User: What is the starting design, and how does it sit on its target, a DUF2805 domain-containing protein from unclassified Pelagibacteraceae?

Target: MLDVYNLMKYLTPYELDHLKHLAHNDHIPYEEINNHYKIDESDLKNLMRFLLNDQDYLNWKKIYKKNKSNMKSR

Starting antibody Fv: VH: EVQLVESGGGLVKPGGSLRLSCAASGFTFSDYEMNWVRQAPGKGLEWVGRIENKPRGYPTDYAAPVKGRFTISRDDSKNTLYLQMNSLKSEDTAVYYCTTLVFDESSGVWFDYWGQGTLVTVSS VL: QSVLTQPPSVSGAPGQRVTISCTGSSSINISNKDVYWYQQLPGTAPKLIIYGNSNRPSGVPDRFSASKSGPSASLAITGLQAEDEADYYCQSYKFGSSLSLVFGTGTKVTVL

Modelled complex:
């Protein structure tokens, strides 16, 4: 498990806010997030669990799984 | 205790150059982005630019009015942030602050820190 | 360049409520971005009083509050006190190929 506090220092407060808004509004694929921020998938999930309330996290995770599945079927 | 202390301000003629320093202590300097913010006498705050932390490889960003004339750098071994100002203009006259947001692991929140500022006067 | 627009001044008597608006423009849209608020007492460096749209740092009185609705953010000071007389700045950012921070034009709060 990567330390969430190290992730909080790795990104700026403004980049953390950008990730929260992507989660709410755009549901961007993991590959785009990794290309921009260079964080792996487990770190992204841990960070989103920390940044989002329980309801928003479950919603993000559901749509994230759906988008990942759609990418594979193409 | 976190401290930021600017130095290097002074009087300079238009077209001249000046280098500001910001000495940091009380936090792991290499972990944090640093910003320069200026304030002309009697005016508002204006962002000048920033430099990212060591893990991110030190990319910089600048406000349009200073881009190409100002250069931000840092020396993490000396816990020092720098602002090299070239081709100075009268509109660059301001108090220059270094500032950052530091993540406090014990409380899980961000705190802002500012230096006291250093005055740069560009006048003929 | 890009600025966030604030009223130049607001005033109120002790105990009253004042509000300060912070509005984006075509060059900076704050609808989907966190807004920060700073207090600058005369002769001092700014101090953060609101982060993440509505959160107060430790030690900031709860008579300071903030909210954001669409393209506009608002700082409210209730129970206005003499020591609240200061300049107040909102701050947000533009994020694209590079990051830039954007301060508001500033508001002087006068206690009558």
């Amino acid at each position: 498990m990567l330390d969430v506090y190290n992730l909080m220092k790795y990104l700026t407060p403004y980049e953390l806010d950008h990730l929260k808004h992507l989660a709410h509004n755009d549901h961007i694929p993991y590959e785009e997030i990794n290309n921009h921020y260079k964080i792996d998938e487990s770190d992204l999930k841990n960070l989103m669990r920390f940044l989002l309330n329980d309801q928003d996290y479950l919603n993000w995770k559901k749509i994230y799984k759906k988008n990942k599945s759609n990418m594979k079927s193409r | 205790e976190v401290q930021l202390v600017e130095s290097g301000g002074g009087l300079v003629k238009p077209g001249g150059s000046l280098r500001l320093s910001c000495a940091a202590s009380g936090f792991t300097f290499s972990d944090y982005e640093m910003n320069w913010v200026r304030q002309a006498p009697g005016k508002g705050l204006e962002w000048v630019g920033r430099i990212e932390n060591k893990p991110r490889g030190y990319p910089t960003d600048y406000a349009a009015p200073v881009k190409g004339r100002f250069t931000i750098s840092r020396d993490d071994s000396k816990n020092t942030l720098y602002l090299q100002m070239n081709s100075l203009k009268s509109e660059d006259t301001a108090v220059y602050y270094c500032t950052t947001l530091v993540f406090d692991e014990s409380s899980g929140v961000w705190f802002d820190y500012w230096g006291q500022g250093t005055l740069v006067t560009v006048s003929s | 360049q890009s600025v966030l627009t604030q009223p130049p001044s607001v005033s109120g008597a002790p105990g009253q409520r004042v509000t300060i608006s912070c509005t984006g423009s075509s060059s900076i849209n704050i609808s989907n971005k966190d807004v920060y608020w700073y207090q600058q007492l005369p002769g001092t460096a700014p101090k953060l009083i609101i982060y993440g749209n509505s959160n107060r740092p430790s030690g900031v009185p709860d008579r300071f509050s903030a909210s954001k609705s669409g393209p506009s953010a608002s700082l409210a000071i209730t129970g206005l006190q003499a020591e609240d007389e200061a300049d107040y700045y909102c701050q947000s950012y533009k994020f694209g190929s590079s990051l830039s921070l954007v301060f508001g034009t500033g508001t002087k709060v006068t206690v009558l």

Reply: Every structure here, and every gain, loss or tie, is a computational estimate rather than a measurement. Numbering is sequential along each chain.

The site is mostly helical. Heavy-chain CDR-H3 covers target Y5, M8, K9, P13 and Y14, while heavy-chain D31 and R56 form salt bridges with target K9 and E15, respectively. The light chain surrounds target Y14 and reaches D17, H18, H21, H36 and Y37. This design is our first reference.

User: With light-chain D34→F + Y93→R, does the binder become less sticky?

Reply: Yes, it is predicted to be far less sticky. In the reference, light-chain D34 in CDR-L1 and Y93 in CDR-L3 both hydrogen-bond to target D17, and Y93 also lies against target Y14. Arginine might seem suited to an aspartate, but the mutant has no reliable placement to show such pairing.

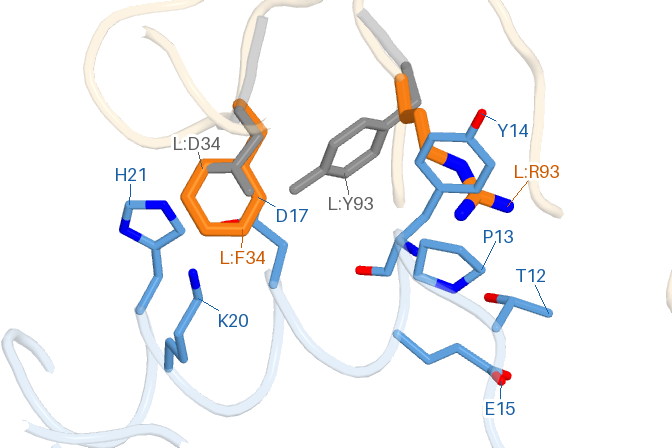
Light-chain D34→F + Y93→R overlaid on the reference pose near target Y14 and D17, with old side chains gray, new ones orange and target residues blue. Each close-up shows one of several predicted models, with close polar atoms joined by dashes; the discussion ignores those that don't recur across predictions.

User: Does light-chain N32→S + Q91→V + L101→Y retain less affinity than the reference?

Reply: Yes, its predicted affinity is lower. Light-chain N32 rests on target H21, while L101 contacts target Y14 and Q91 grazes it. Tyrosine could crowd Y14, but the mutant's position is too uncertain to tell.

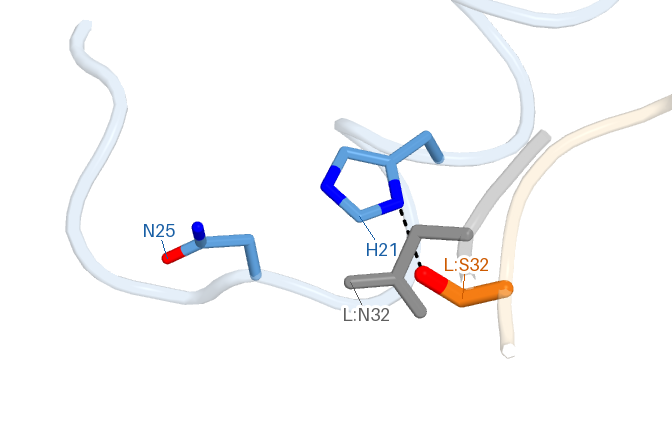
Light-chain N32→S near target H21 and N25.

User: Does heavy-chain E33→P + light-chain D34→Y weaken or strengthen the grip?

Reply: It weakens the modelled grip. Heavy-chain E33 in CDR-H1 contacts target T12, and light-chain D34 makes a backbone hydrogen bond with target D17. No dependable pose emerges, though a ring at light-chain 34 may again be too bulky.

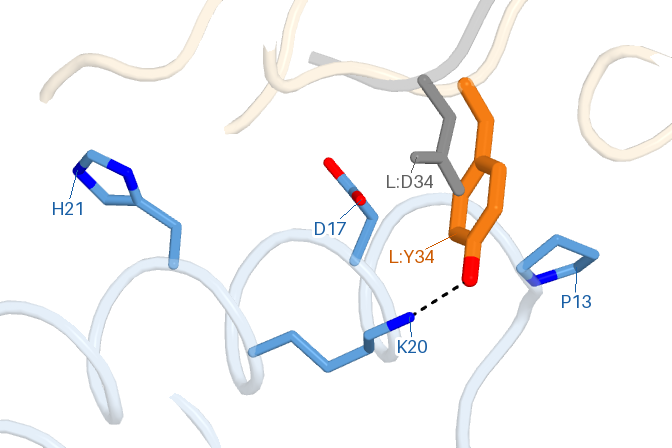
Light-chain D34→Y near target D17 and H21.

User: True or false: heavy-chain D112→G + light-chain F95→S changes binding very little.

Reply: False; predicted binding improves, and this becomes the reference. Light-chain F95 in CDR-L3 lies against target E15, H18, H36 and Y37, whereas serine only brushes H18. However, light-chain Y93 gains packing and a hydrogen bond to the backbone of target H18, and L99 reaches target E15. Removing the ring may let the loop settle closer. Heavy-chain 112 has no lasting contact either way, but could contribute indirectly.

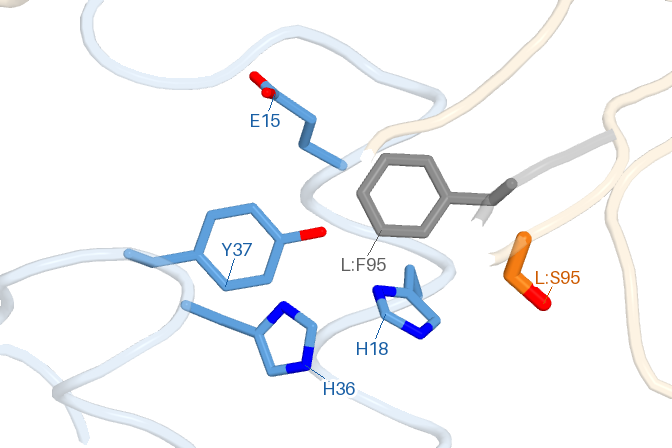
Light-chain F95→S near target H18, H36 and Y37.

User: Is the binder less sticky with heavy-chain E52→Y + light-chain D34→L + L99→V?

Reply: Yes, much less, by prediction. The mutations remove acids near target E15 and D17, and shorten light-chain L99, which touches target Y14, E15 and H18. Any relief of repulsion is apparently outweighed, but the docking is too uncertain to explain how.

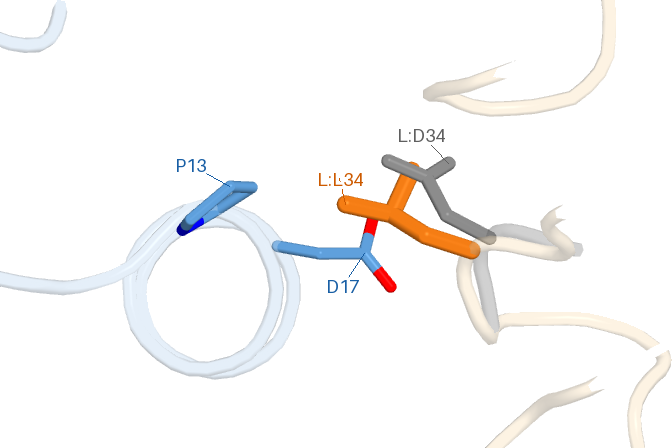
Light-chain D34→L overlaid on the reference pose near target P13 and D17.

User: Does heavy-chain D31→H + R56→Y + L101→P retain less affinity?

Reply: Yes, far less is expected. The mutations remove the charges that pair with target K9 and E15, and put proline where CDR-H3 covers target P13 and Y14. That may cost several anchors at once, though no trustworthy pose confirms it.

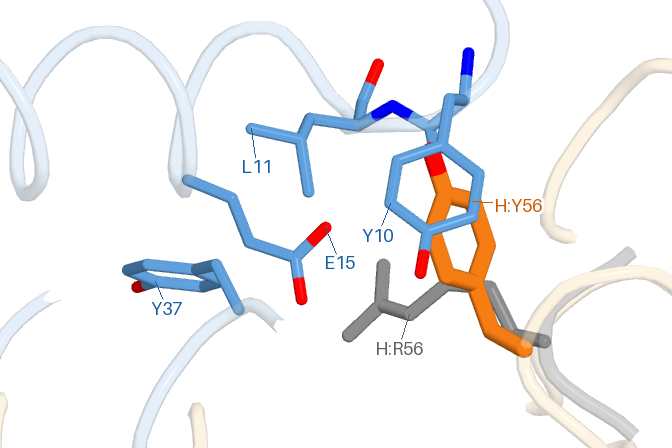
Heavy-chain R56→Y overlaid on the reference pose near target Y10 and E15.

User: What does heavy-chain R56→E + light-chain G96→E do to the grip?

Reply: It greatly weakens the predicted grip. Heavy-chain R56 in CDR-H2 lies against target Y10, hydrogen-bonds to its backbone and pairs with target E15, which glutamate would probably repel. Light-chain G96 only skims target H36. The mutant's own contacts are unresolved.

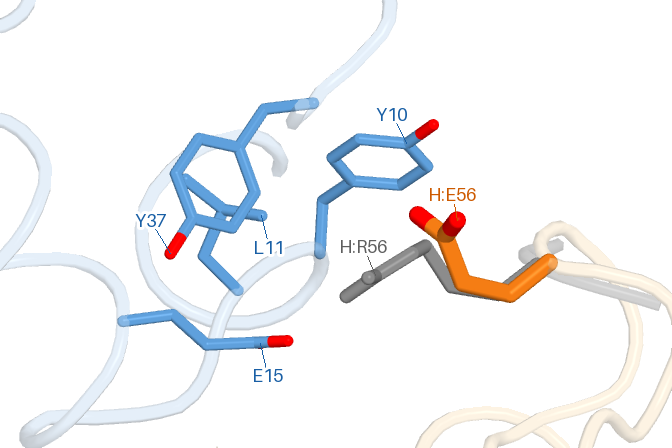
Heavy-chain R56→E overlaid on the reference pose near target Y10 and E15.

User: True or false: heavy-chain R56→H + L101→A + F103→I makes little difference.

Reply: False; computed binding deteriorates sharply. Besides losing the arginine, the mutant shrinks heavy-chain L101, over target P13 and Y14, and F103, over target Y5, M8, K9 and F50. Smaller side chains plausibly underfill this largely hydrophobic surface, although the placement is unreliable.

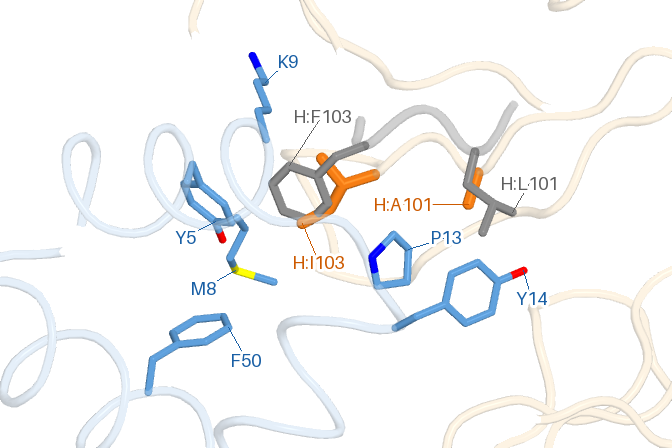
Heavy-chain F103→I + L101→A near target M8, P13, Y14 and F50.

User: Does heavy-chain Y32→P + E33→A + G108→T make the binder less sticky?

Reply: No, it is predicted to be stickier, and becomes the reference. In CDR-H1, proline gives up contact with target K9, while alanine just grazes target T12 and removes a negative charge near target E15. In CDR-H3, threonine reaches target Y5 and F50, where glycine makes no stable contact. Heavy-chain E105 and W110 add packing on target K9 and L16, respectively. Less repulsion and better coverage may both help.

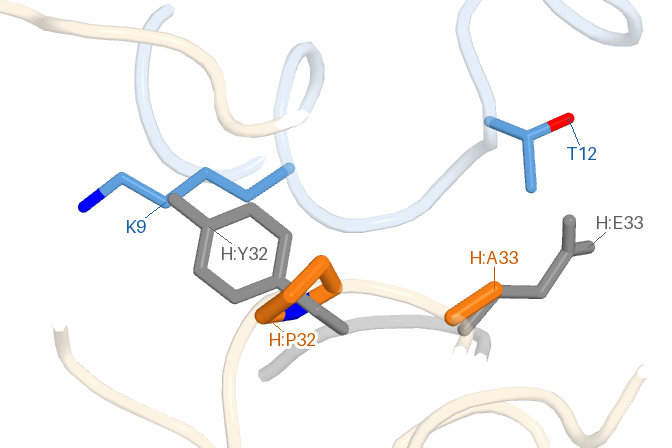
Heavy-chain E33→A + Y32→P near target K9 and T12.

User: Does heavy-chain F103→Y + V109→T + light-chain S95→F hold less affinity?

Reply: Yes, less in the model. Tyrosine keeps target Y5 and M8 but loses F50, and heavy-chain 109 stays off the target. The restored light-chain F95 touches target H18 and H36, yet light-chain L99 leaves H18 and heavy-chain D31 loses its salt bridge to target K9. The ring may displace its neighbours.

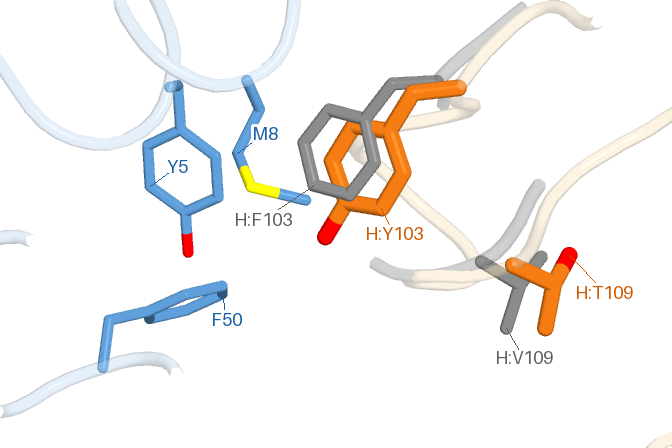
Heavy-chain F103→Y + V109→T near target Y5, M8 and F50.

User: Does heavy-chain F103→L + light-chain L99→R loosen or tighten the grip?

Reply: It loosens the predicted grip considerably. Light-chain R99 gains a salt bridge with target E15 but gives up leucine's packing on Y14, E15 and H18. Heavy-chain L103 keeps target M8 while losing Y5 and F50, and heavy-chain W110 slips off M8. The new charge pair seemingly cannot repay that packing.

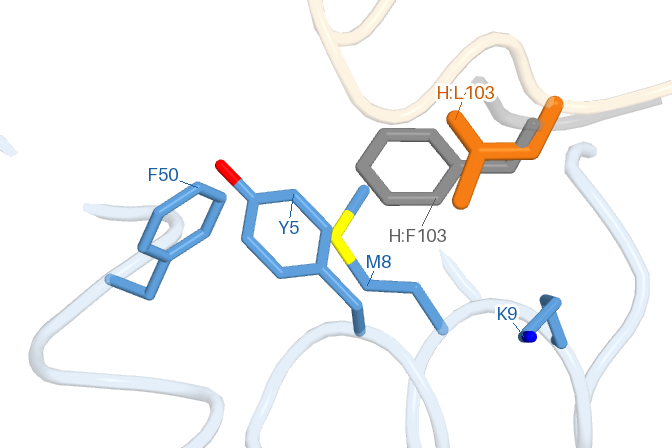
Heavy-chain F103→L near target Y5, M8 and F50.

User: True or false: heavy-chain E52→Q + light-chain L99→I leaves binding much the same.

Reply: False; modelled binding improves, making this the reference. In CDR-H2, glutamine turns a like-charge encounter with target E15 into a hydrogen bond, at nearly the same size. Light-chain I99 keeps target Y14 and H18 but releases E15. The glutamine is the likelier explanation, though neither mutation appears alone.

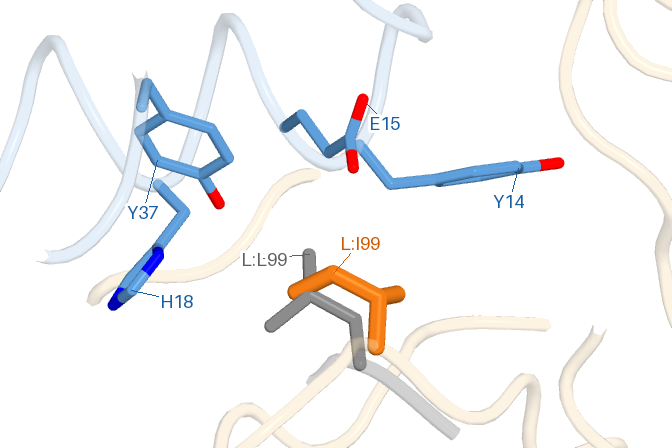
Light-chain L99→I near target Y14, E15 and H18.

User: With heavy-chain R56→S + F103→Q + light-chain S95→N, is the binder less sticky?

Reply: Yes, by a wide predicted margin. Serine preserves the hydrogen bond to target Y10's backbone, but neither the packing there nor the E15 salt bridge. Glutamine keeps only target M8, and heavy-chain W110 loses target M8 and L16. Light-chain 95 still touches target H18, so the heavy-chain losses look more important.

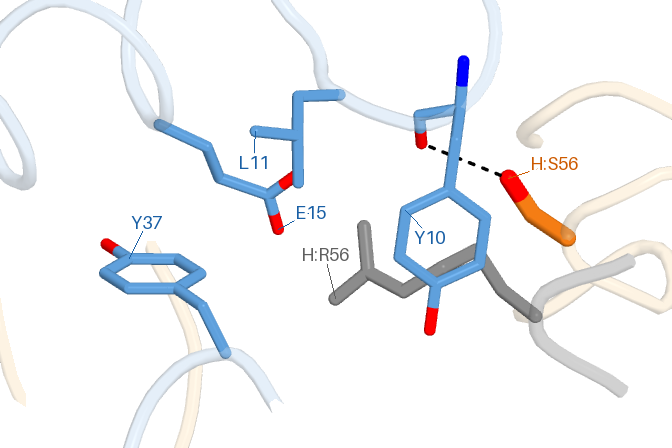
Heavy-chain R56→S near target Y10 and E15.

User: Does heavy-chain L101→F + T108→Y + light-chain L101→N retain less affinity?

Reply: Yes, its computed affinity is much lower. Both residues numbered 101 keep their partners, including target Y14, though asparagine offers a less hydrophobic surface. Heavy-chain Y108 hydrogen-bonds to target Y5 but loses F50, while heavy-chain F103 shifts from target Y5 to K9. Crowding is possible, but the contacts don't fully explain so large a drop.

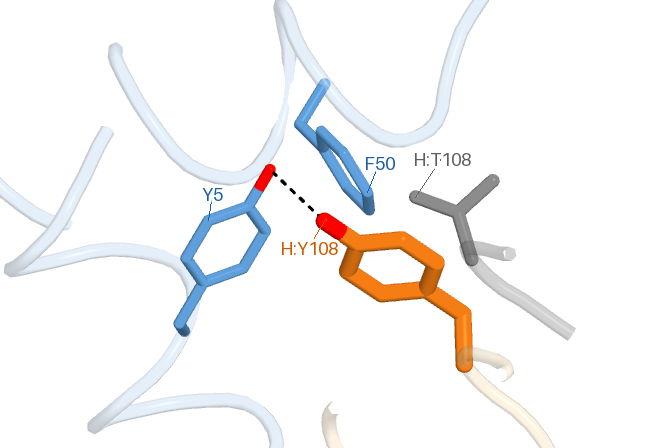
Heavy-chain T108→Y near target Y5 and F50.

User: Does heavy-chain D31→Y + L101→F + W110→F weaken or strengthen the grip?

Reply: It weakens the expected grip. Heavy-chain F110 adds target L11 and T12 to the tryptophan's contacts, and F101 keeps target P13 and Y14. But Y31 trades the salt bridge with target K9 for contact with Y10, from which heavy-chain R56 detaches. Broader packing apparently doesn't replace these polar anchors.

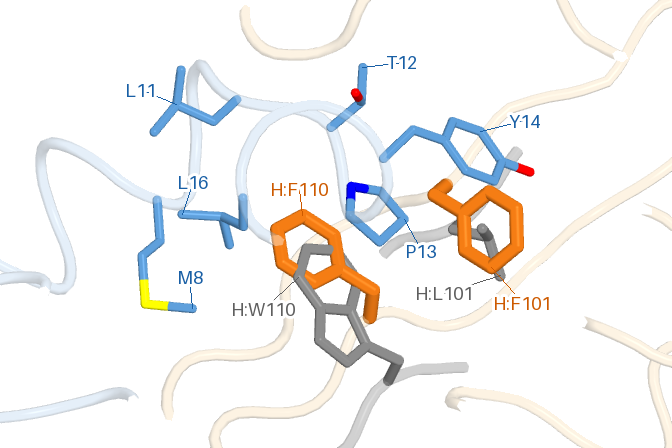
Heavy-chain W110→F + L101→F near target M8, P13, Y14 and L16.

User: True or false: heavy-chain R56→F + light-chain Q91→I hardly changes binding.

Reply: False; predicted binding falls steeply. Phenylalanine contacts target L11 instead of Y10 and E15. Isoleucine still touches target Y14 but cannot make glutamine's hydrogen bond to it. Heavy-chain D31 and N53 also lose their polar links to target K9, suggesting a wider disturbance.

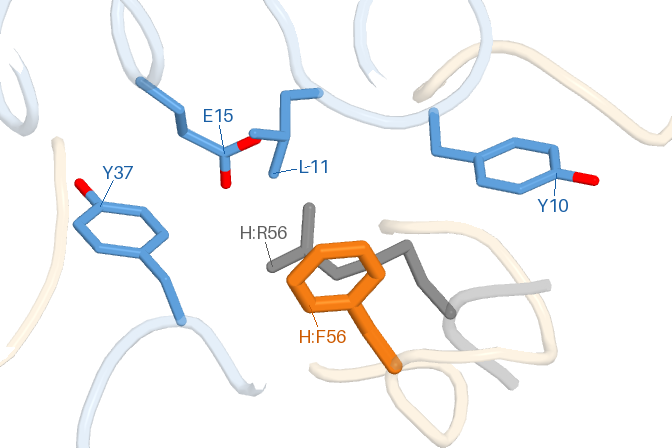
Heavy-chain R56→F near target Y10, L11 and E15.

User: Does heavy-chain F103→W + light-chain Y36→I leave the binder less sticky?

Reply: Yes, less sticky in the prediction. Tryptophan keeps target M8 and F50 but loses Y5, and heavy-chain T108 leaves F50, so the bigger ring may fit poorly. In CDR-L1, isoleucine still meets target Y14, without an aromatic face.

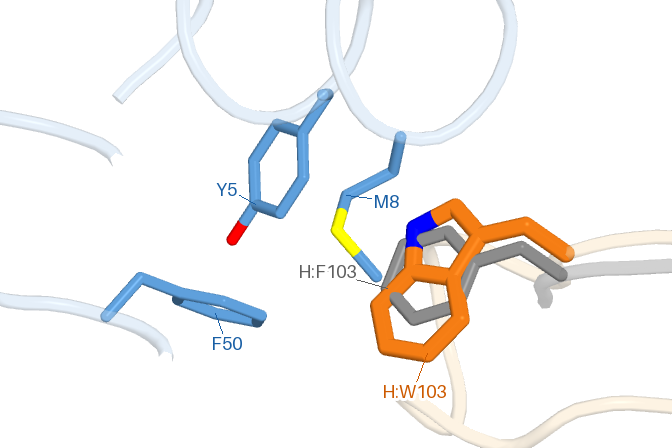
Heavy-chain F103→W near target Y5, M8 and F50.

User: Does heavy-chain R56→M + light-chain Y36→F retain less affinity?

Reply: Yes, predicted affinity is far lower. Methionine lies against target Y10 and L11 but makes neither of arginine's polar bonds. Light-chain F36 keeps target Y14 and adds P13. Heavy-chain R50 picks up a salt bridge with target E15, yet D31 and N53 again lose their links to target K9. Arginine probably helps align this whole edge.

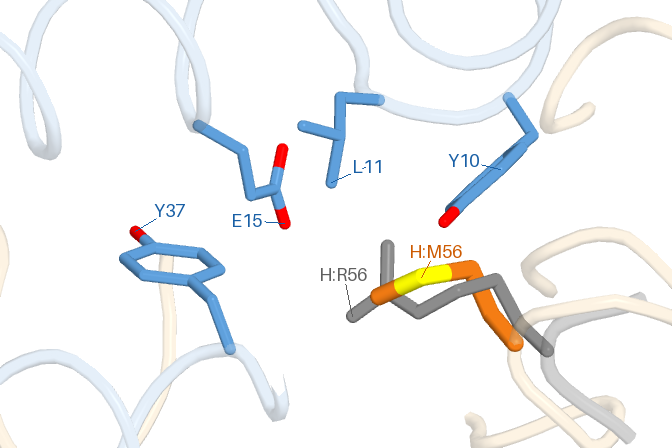
Heavy-chain R56→M near target Y10, L11 and E15.

User: Which design comes out best, and what does this target want?

Reply: The best carries heavy-chain Y32→P + E33→A + E52→Q + G108→T + D112→G and light-chain F95→S + L99→I. It is predicted to bind far better than the start, with a confidently modelled interface.

Final design: VH: EVQLVESGGGLVKPGGSLRLSCAASGFTFSDPAMNWVRQAPGKGLEWVGRIQNKPRGYPTDYAAPVKGRFTISRDDSKNTLYLQMNSLKSEDTAVYYCTTLVFDESSTVWFGYWGQGTLVTVSS VL: QSVLTQPPSVSGAPGQRVTISCTGSSSINISNKDVYWYQQLPGTAPKLIIYGNSNRPSGVPDRFSASKSGPSASLAITGLQAEDEADYYCQSYKSGSSISLVFGTGTKVTVL

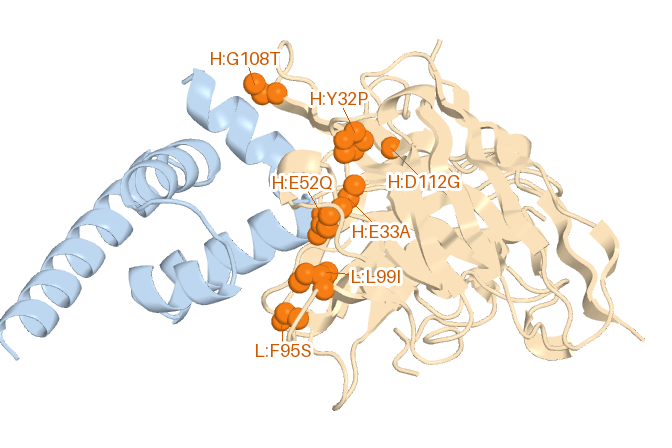
The final complex, with the target pale blue, the binder pale orange and side chains that differ from the start as orange spheres.

Every mutant combines mutations, so individual preferences are inferences. The predictions favor hydrophobic coverage from CDR-H3: heavy-chain F103 and a compact T108 at target Y5 and F50, W110 over target M8, P13 and L16, and L101 over target P13 and Y14. They favor complementary charges, with heavy-chain D31 and E105 at target K9 and R56 spanning target Y10 and E15. Near E15, neutral heavy-chain A33 and Q52 appear preferable to acids.

On the light chain, they favor Y36, Q91, I99 and L101 around target Y14, D34 and Y93 hydrogen-bonding to target D17, and a small residue at 95 beside target H18. They argue against replacing heavy-chain R56, resizing heavy-chain F103, putting bulky hydrophobic residues at light-chain 34, or trading established polar bonds for extra contact.